Side-chain swaps in a minibinder against a VOC family protein

The target is a VOC family protein from Sphingomonadaceae, or possibly one domain of it. Its site consists of a loop and the neighbouring strands.

Target sequence: MADDASPSLVARLSHVNLAIRDEQASRYFYVGLLGLEEVWRMPQPQPGLWLRIGTKQIHLLRPVDDAELPPQRILDRTPMAPHLAFSVDSVKQVAARLEAAGVPVVFSEFMEGQAFFTDPSGNILEIIEDGDSAED

Starting binder, 80 residues in three helices: SLREMKKQRLVDLVKELIVVLKEKAAEAKADGDLDRQKSLEDQVKEYEKGLKEFADLPDDLQMENANSMTEVIIALIKAN

Predicted structure:
């Protein structure tokens, strides 16, 4: 018999919230360089933007408390730190666009089609060619 | 339905925030604090525009706001 997966108490990932330093820099990066769709957000005092990928969202927000901002860093190796991963069709194509814009990219030593970089706020991001992106 | 109730709840809370902001703007005017008065009046305009834009959103974007912004609007009401 095929695997009978019991229903999870969690249905699906809905969204992720990331702390950011600057809304316009984040818009340039996520919308301008990565090409994510920006969607409407009800006004609020804290700078931010909402992004959509398929049916999921990423909510970028300048936190009230600066202690919640990620550290600024330049990656020099594959990180073992919290991060968000995007499925992409071509890591080389995305990395070339990022590098042309001055964003350093760290390629996985162990896997082809995997790379890491930071957004303008210091959040670590991963891109991976994992085959599941086309199925979502 | 629960979806429509959540959407209406967000709308009602934004309307309440607008009332509170207008009251604070009137207090700032009476105090002669013209910079604070203008800031509050600009916020009122922003939320009034936001209600109109919300009404025109597709269902999924209305629901995302209803689910994710309700606590933010409540906090803003309490802060004023």
């Amino acid at each position: 018999m095929a695997d009978d997966a019991s229903p999870s108490l969690v249905a699906r990932l809905s969204h992720v919230n990331l702390a950011i330093r600057d809304e316009q820099a984040s818009r340039y990066f996520y919308v301008g360089l990565l090409g994510l769709e920006e969607v409407w957000r009800m006004p609020q005092p804290q700078p931010g933007l909402w992004l959509r990928i398929g049916t999921k969202q990423i909510h970028l927000l300048r936190p009230v408390d600066d202690a919640e901002l990620p550290p600024q860093r330049i990656l020099d190796r594959t990180p073992m730190a919290p991060h968000l991963a995007f499925s992409v069709d071509s890591v080389k194509q995305v990395a070339a666009r990022l590098e042309a814009a001055g964003v350093p990219v760290v390629f996985s030593e162990f896997m082809e089609g995997q790379a890491f970089f930071t957004d303008p706020s210091g959040n670590i991001l991963e891109i991976i060619e994992d085959g599941d992106s086309a199925e979502d | 339905s629960l979806r429509e109730m959540k959407k209406q709840r967000l709308v009602d809370l934004v309307k309440e925030l607008i009332v509170v902001l207008k009251e604070k703007a009137a207090e700032a005017k009476a105090d002669g604090d013209l910079d604070r008065q203008k800031s509050l009046e600009d916020q009122v305009k922003e939320y009034e525009k936001g209600l109109k834009e919300f009404a025109d959103l597709p269902d999924d974007l209305q629901m995302e706001n209803a689910n994710s912004m309700t606590e933010v609007i409540i906090a803003l009401i309490k802060a004023n």

The target loop presents Val39, Trp40, Met42, Pro43, Gln44 and Pro45, and the strands supply Trp50 and polar residues such as Arg52, Gln57 and His59. All structures and binding effects here are computed predictions, not experimental findings. Each variant is built on, and compared with, the best design so far, called the parent sequence. Swaps always refer to the binder.

1. In E53Q+N65D, binder Glu53 starts out hydrogen-bonded to target Trp40, and binder Asn65 to the backbone of target Trp40 and Met42. In the prediction, the pair seems to hurt binding. Gln53 keeps its contacts, but Asp65 loses the Trp40 backbone bond, plausibly because a carboxylate cannot donate a hydrogen bond as an amide does.

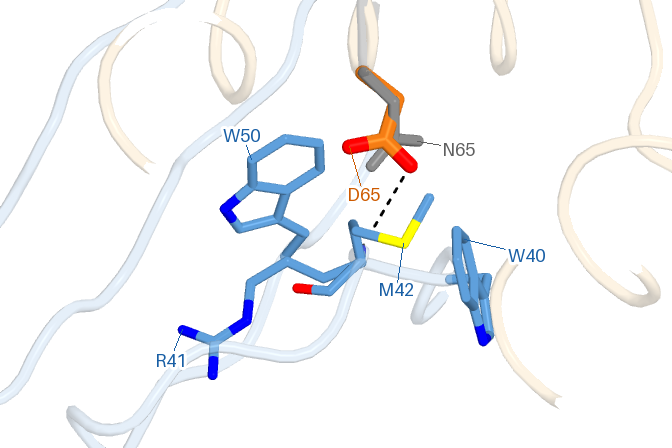
N65D, with the old side chain gray, the new one orange, and target Trp40, Arg41, Met42 and Trp50 blue. In every panel, a dashed line is a polar contact in that particular model; the text follows the consensus of the predictions, so the two can differ.

2. F54S+L61Y+E64D replaces residues touching, respectively, target Trp40 and Met42; Val39; and Trp50, Gln57 and His59. The modelled interface is plausibly far less stable. No reliable bound arrangement emerges, so lost aromatic packing and the shorter reach of aspartate are only candidate causes.

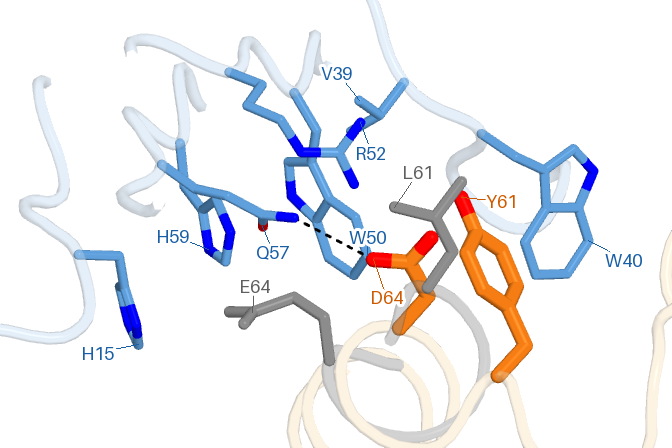
E64D and L61Y near target Val39, Trp50, Gln57 and His59.

3. Y47L+E53Y+L57H changes binder Tyr47, which lies against target Pro43 and hydrogen-bonds to its backbone, and two residues touching target Trp40. Per the model, this probably impairs recognition severely. The binder cannot be placed with confidence, perhaps because two holds on the loop are disturbed together.

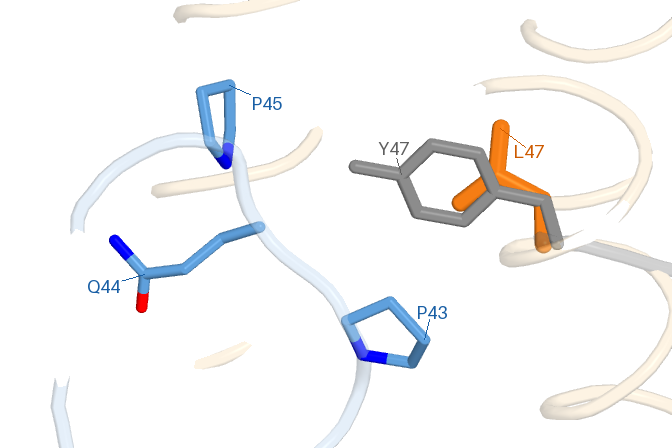
Y47L laid onto the parent's pose, beside target Pro43, Gln44 and Pro45.

4. L10I+Y47D alters the leucine against target Met42 and the tyrosine on target Pro43. Set against the parent sequence, its predicted binding is inferior. Binder Ile10 still meets Met42, but Asp47 scarcely reaches Pro43, the likelier cause. Binder Glu46 also leaves Pro43, and Asn65 loses its bond to target Trp40.

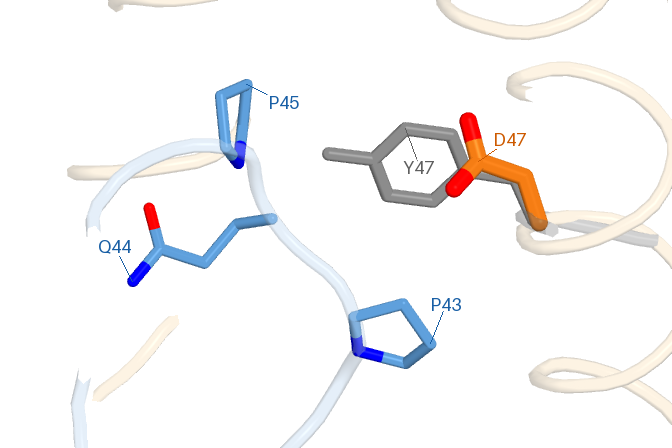
Y47D beside target Pro43, Gln44 and Pro45.

5. E46M+G50A+L76H replaces a glutamate on target Pro43, a glycine grazing target Trp40, Met42 and Pro43, and a leucine on target Pro45. The model expects binding to rise, and this becomes the parent sequence. Binder Met46 and His76 keep the same partners, while Ala50 now rests against Trp40 and Pro43. Its methyl group may fill a gap and steady the helix, although no swap is isolated.

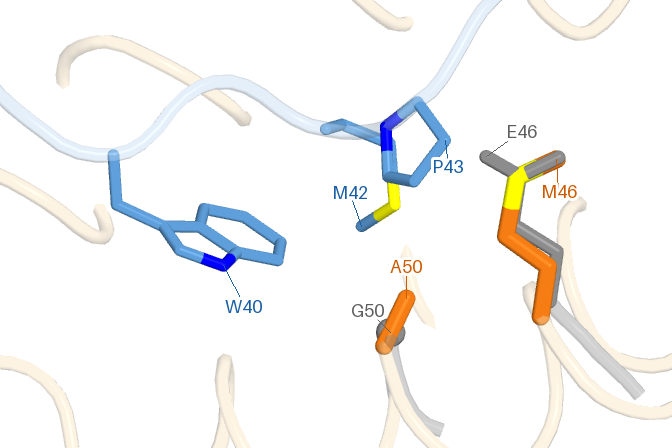
G50A and E46M with target Trp40, Met42 and Pro43.

6. L10F+M46E enlarges the residue on target Met42 and restores glutamate beside target Pro43. With these swaps, predicted binding is poorer. Both contacts persist, and binder Tyr47 gains one with Met42, so the contacts do not explain the decline.

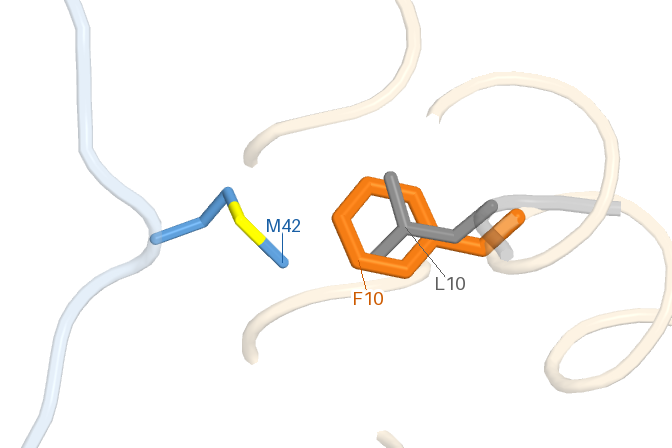
L10F beside target Met42.

7. M69S+V72P replaces a methionine spanning target Met42, Gln44 and Trp50, and a valine on Gln44. In the model, the pair seems to help binding, and both swaps join the parent sequence. Binder Ser69 touches only Met42, and Pro72 stays on Gln44. The contacts offer no clear reason, and proline usually strains a helix; a local change of shape is one possibility.

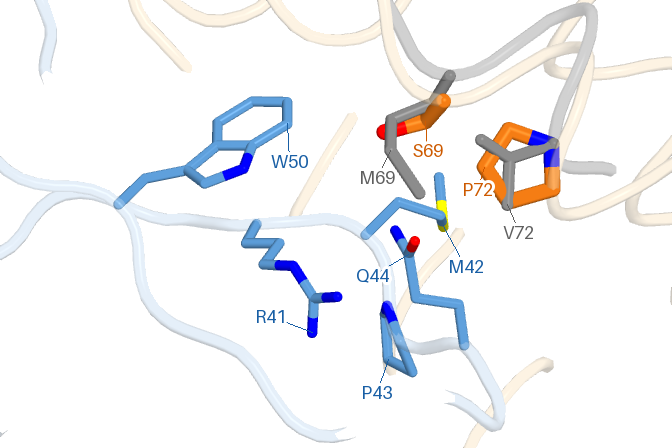
M69S and V72P near target Met42, Gln44 and Trp50.

8. F54Y+E64I+H76L changes the phenylalanine on target Trp40 and Met42, the glutamate now hydrogen-bonded to target His15 and His59, and the histidine on target Pro45. The computed interface is plausibly less stable. Binder Tyr54 loses Met42, Ile64 keeps its packing without the hydrogen bonds, and Leu76 stays on Pro45. The added hydroxyl or isoleucine's branching may fit poorly.

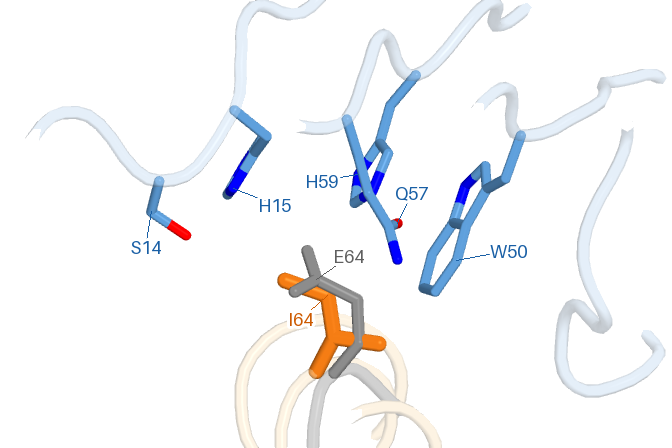
E64I near target His15, Trp50, Gln57 and His59.

9. Y47R+E53Q swaps the residues hydrogen-bonded to target Pro43 and Trp40. Per the model, recognition is probably much impaired. No dependable pose is found. Since glutamine retains the Trp40 contacts in variant 1, suspicion falls on exchanging a flat ring for flexible, charged arginine.

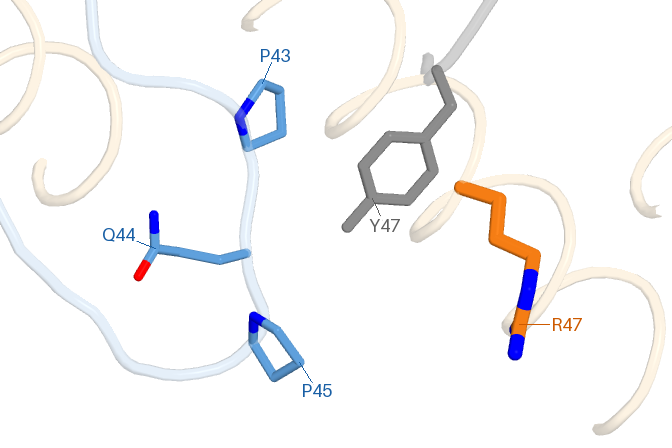
Y47R laid onto the parent's pose, beside target Pro43, Gln44 and Pro45.

10. E53S+F54Y+S68K alters two neighbours of target Trp40 and a serine on target Trp50. Compared with the parent sequence, modelled binding is inferior. All three keep their packing partners, but binder Ser53 lacks the hydrogen bond to Trp40. That loss may contribute, as may the extra bulk at the other positions.

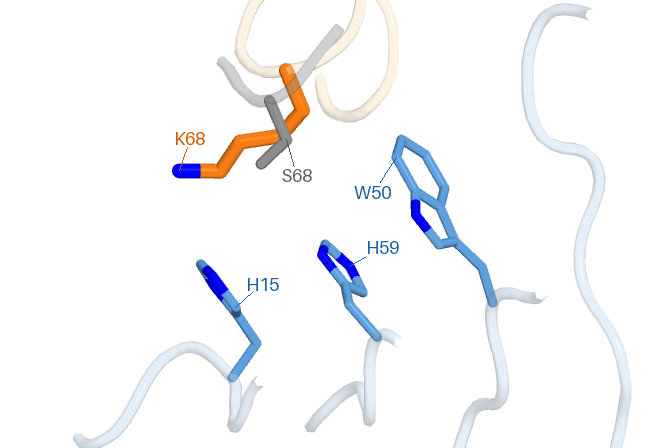
S68K with target His15, Trp50 and His59.

11. Y47H+E53A+D60Y replaces hydrogen-bond partners of target Pro43 and Trp40, plus the aspartate in a salt bridge with target Arg52. The model expects binding to fall sharply. Each new side chain still touches its partner, but the polar interactions vanish, suggesting that contact alone cannot replace them all.

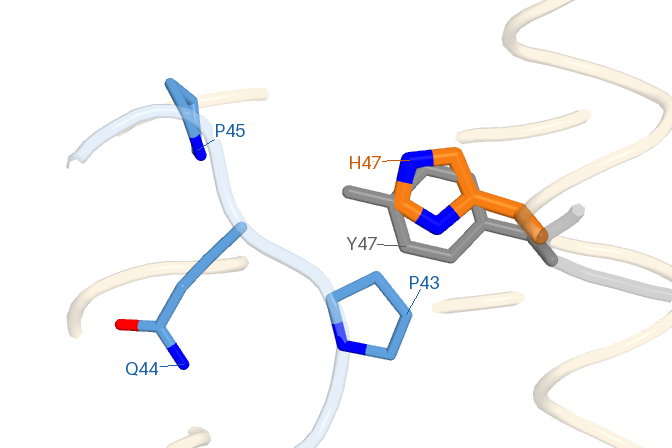
Y47H beside target Pro43, Gln44 and Pro45.

12. Y47F+L57V removes the hydroxyl from the tyrosine on target Pro43 and shortens the loop leucine on target Trp40. With both made, binding is expected to be far poorer. Binder Phe47 and Val57 retain their partners, but the Pro43 backbone bond is gone and binder Ala50 loses Trp40. The hydroxyl may fix the loop's position, though valine could share the blame.

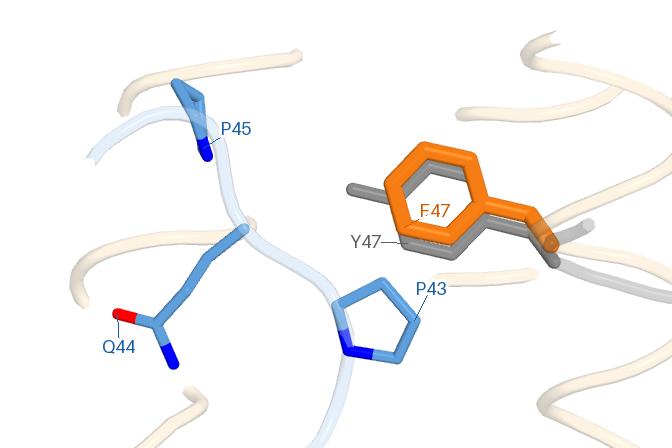
Y47F beside target Pro43, Gln44 and Pro45.

13. E64M+T70S changes the glutamate bonded to target His15 and His59, and a threonine without lasting target contact. The pair seems binding-neutral in the model and is not kept. Binder Met64 lies against target Trp50, Gln57 and His59 without hydrogen bonds, and Ser70 remains uninvolved. A long, unbranched chain may matter more than charge at position 64.

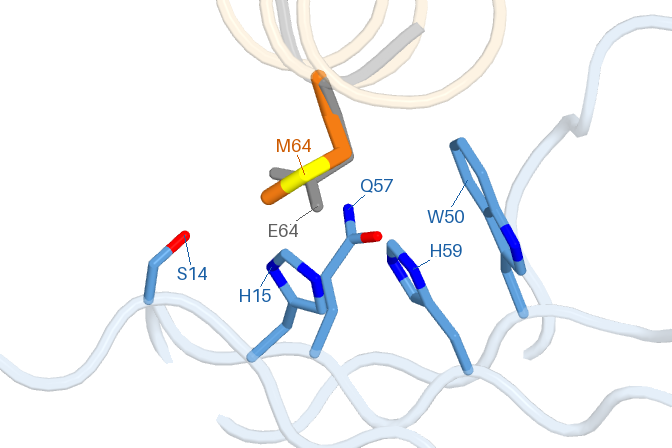
E64M near target His15, Trp50, Gln57 and His59.

14. R36K+L61E+T70S combines two swaps outside the interface with one at the leucine on target Val39. The modelled interface is plausibly as stable as before, and the parent sequence stands. Binder Glu61 trades the Val39 contact for a salt bridge to target Arg52, which may compensate.

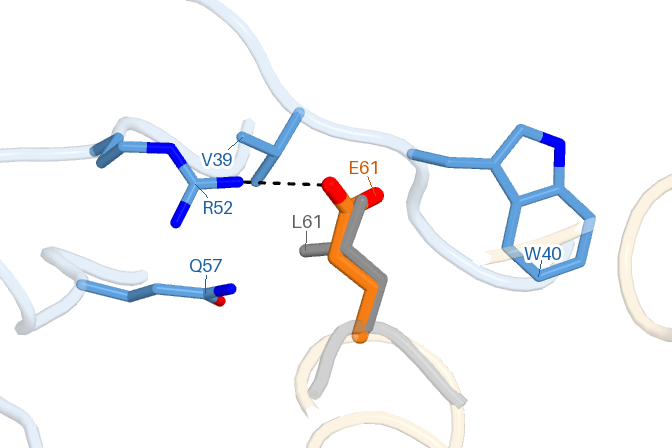
L61E with target Val39, Trp40, Arg52 and Gln57.

15. E64V+N65T replaces the residues bonded to the target's histidines and to its backbone at Trp40 and Met42. Per the model, recognition probably suffers greatly. All these bonds disappear, binder Val64 loses target His59, Thr65 loses target Trp50, and binder Phe54 leaves Met42. Short, branched side chains appear unable to reach the same partners.

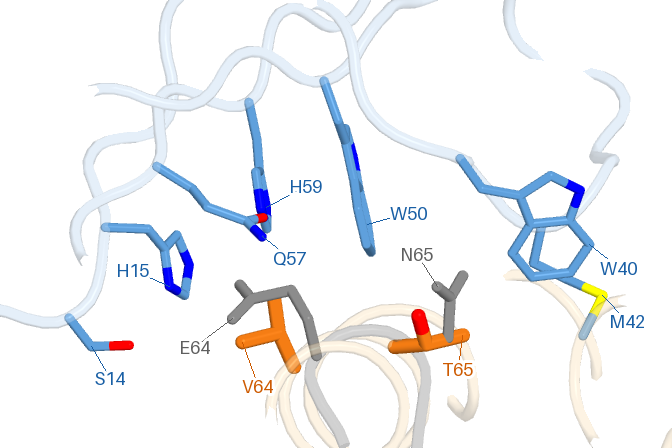
E64V and N65T near target His15, Trp40, Met42, Trp50 and His59.

16. L10P+A50Q+S68Q alters residues touching, respectively, target Met42; Trp40 and Pro43; and Trp50. Against the parent sequence, predicted binding is far inferior. The binder's placement is uncertain. Proline may disrupt the first helix, or glutamine may overfill the space alanine occupies.

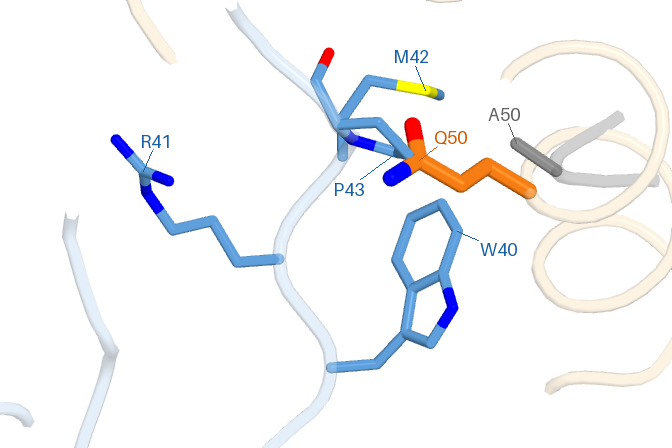
A50Q laid onto the parent's pose, near target Trp40, Met42 and Pro43.

17. L57R+L61I swaps the leucines on target Trp40 and Val39. The model expects binding to fall steeply. It finds no convincing complex. As binder position 61 tolerates glutamate in variant 14, arginine at 57 is the likelier cause, though isoleucine is not cleared.

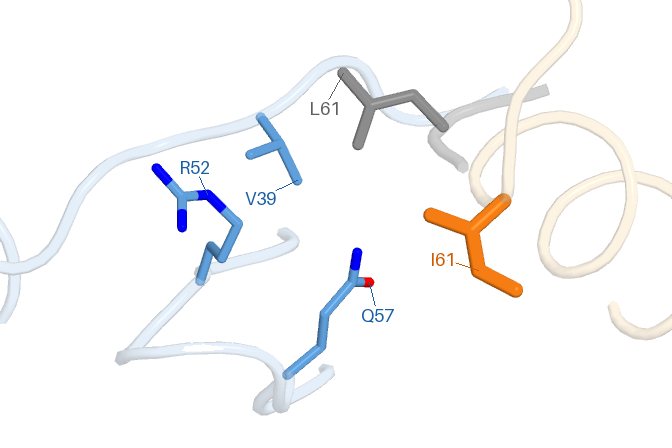
L61I with target Val39, Arg52 and Gln57.

18. F54W+L57Q+S69T changes the phenylalanine bridging target Trp40 and Met42, the leucine on Trp40 and the serine on Met42. If these swaps are made, predicted binding is poorer. Binder Thr69 gains target Trp50 and Gln57 keeps Trp40, but binder Trp54 loses Met42 and Ala50 loses Trp40. The larger ring may unsettle this hydrophobic cluster.

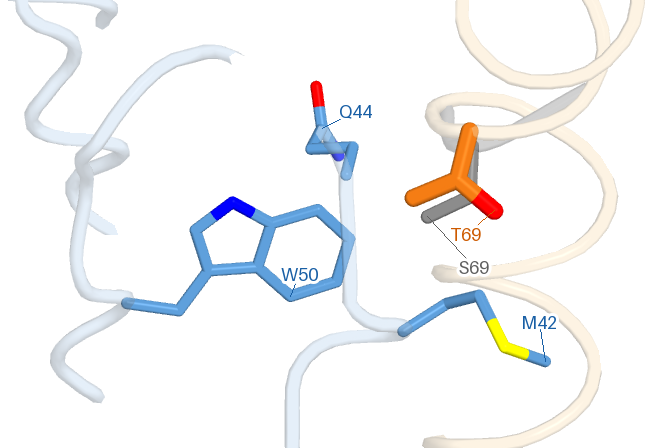
S69T with target Met42, Gln44 and Trp50.

19. A50S+S68R+H76Y replaces residues on, respectively, target Trp40 and Pro43; Trp50; and Pro45. In the prediction, this seems to hurt binding. Those contacts survive and binder Arg68 adds target His15, so no lost contact explains it. Burying a hydroxyl at binder position 50 may carry a cost.

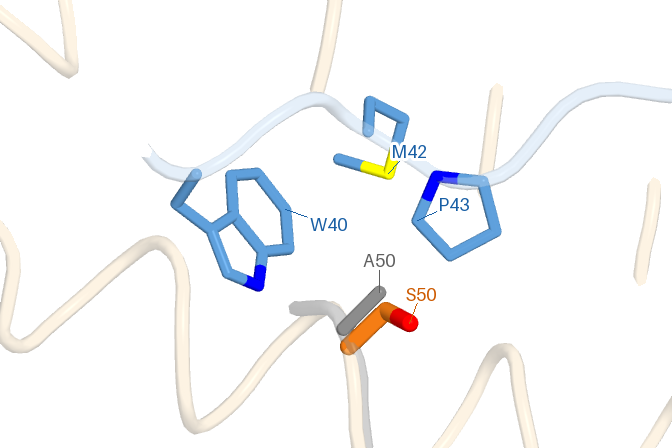
A50S with target Trp40, Met42 and Pro43.

The best design is variant 7, carrying E46M+G50A+M69S+V72P+L76H. It is predicted to bind far better than the starting binder, with a confidently modelled interface.

Final sequence: SLREMKKQRLVDLVKELIVVLKEKAAEAKADGDLDRQKSLEDQVKMYEKALKEFADLPDDLQMENANSSTEPIIAHIKAN

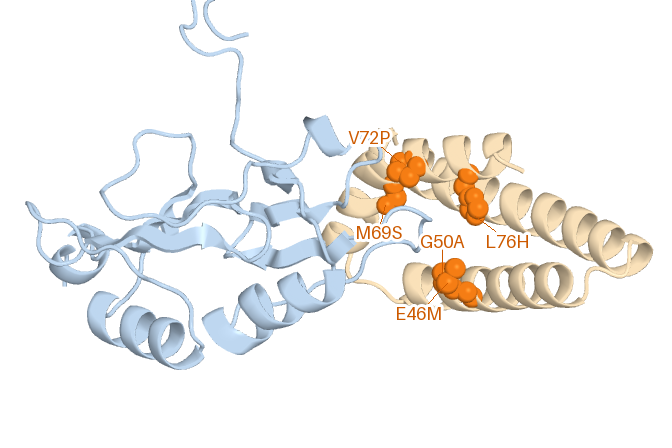
The final complex, with the target pale blue, the binder pale orange, and side chains that differ from the start as orange spheres.

The predictions favor a binder that surrounds the target's hydrophobic loop and hydrogen-bonds to its backbone, although every preference is inferred from combined swaps. Binder Ala50, Phe54 and Leu57 provide small, aromatic and aliphatic surfaces around target Trp40, while binder Leu10, Val14 and Ile73 help cover target Met42. Binder Tyr47 offers target Pro43 both a ring and a hydroxyl, and every variant replacing it fares worse. The favored polar groups also include an amide at binder position 65 for the loop backbone, a hydrogen-bond partner at 53 for Trp40 and, more tentatively, an acid at 60 for target Arg52.

Binder position 64 suits a long, unbranched glutamate or methionine, and 61 accepts leucine or glutamate. Binder Met46 and His76 are favored together with Ala50, and Ser69 together with Pro72. The predictions disfavor variants with short or branched residues at 64, aspartate or threonine at 65, polar residues at 50, long ones at 68, or replacements for Leu10, Phe54 or Leu57.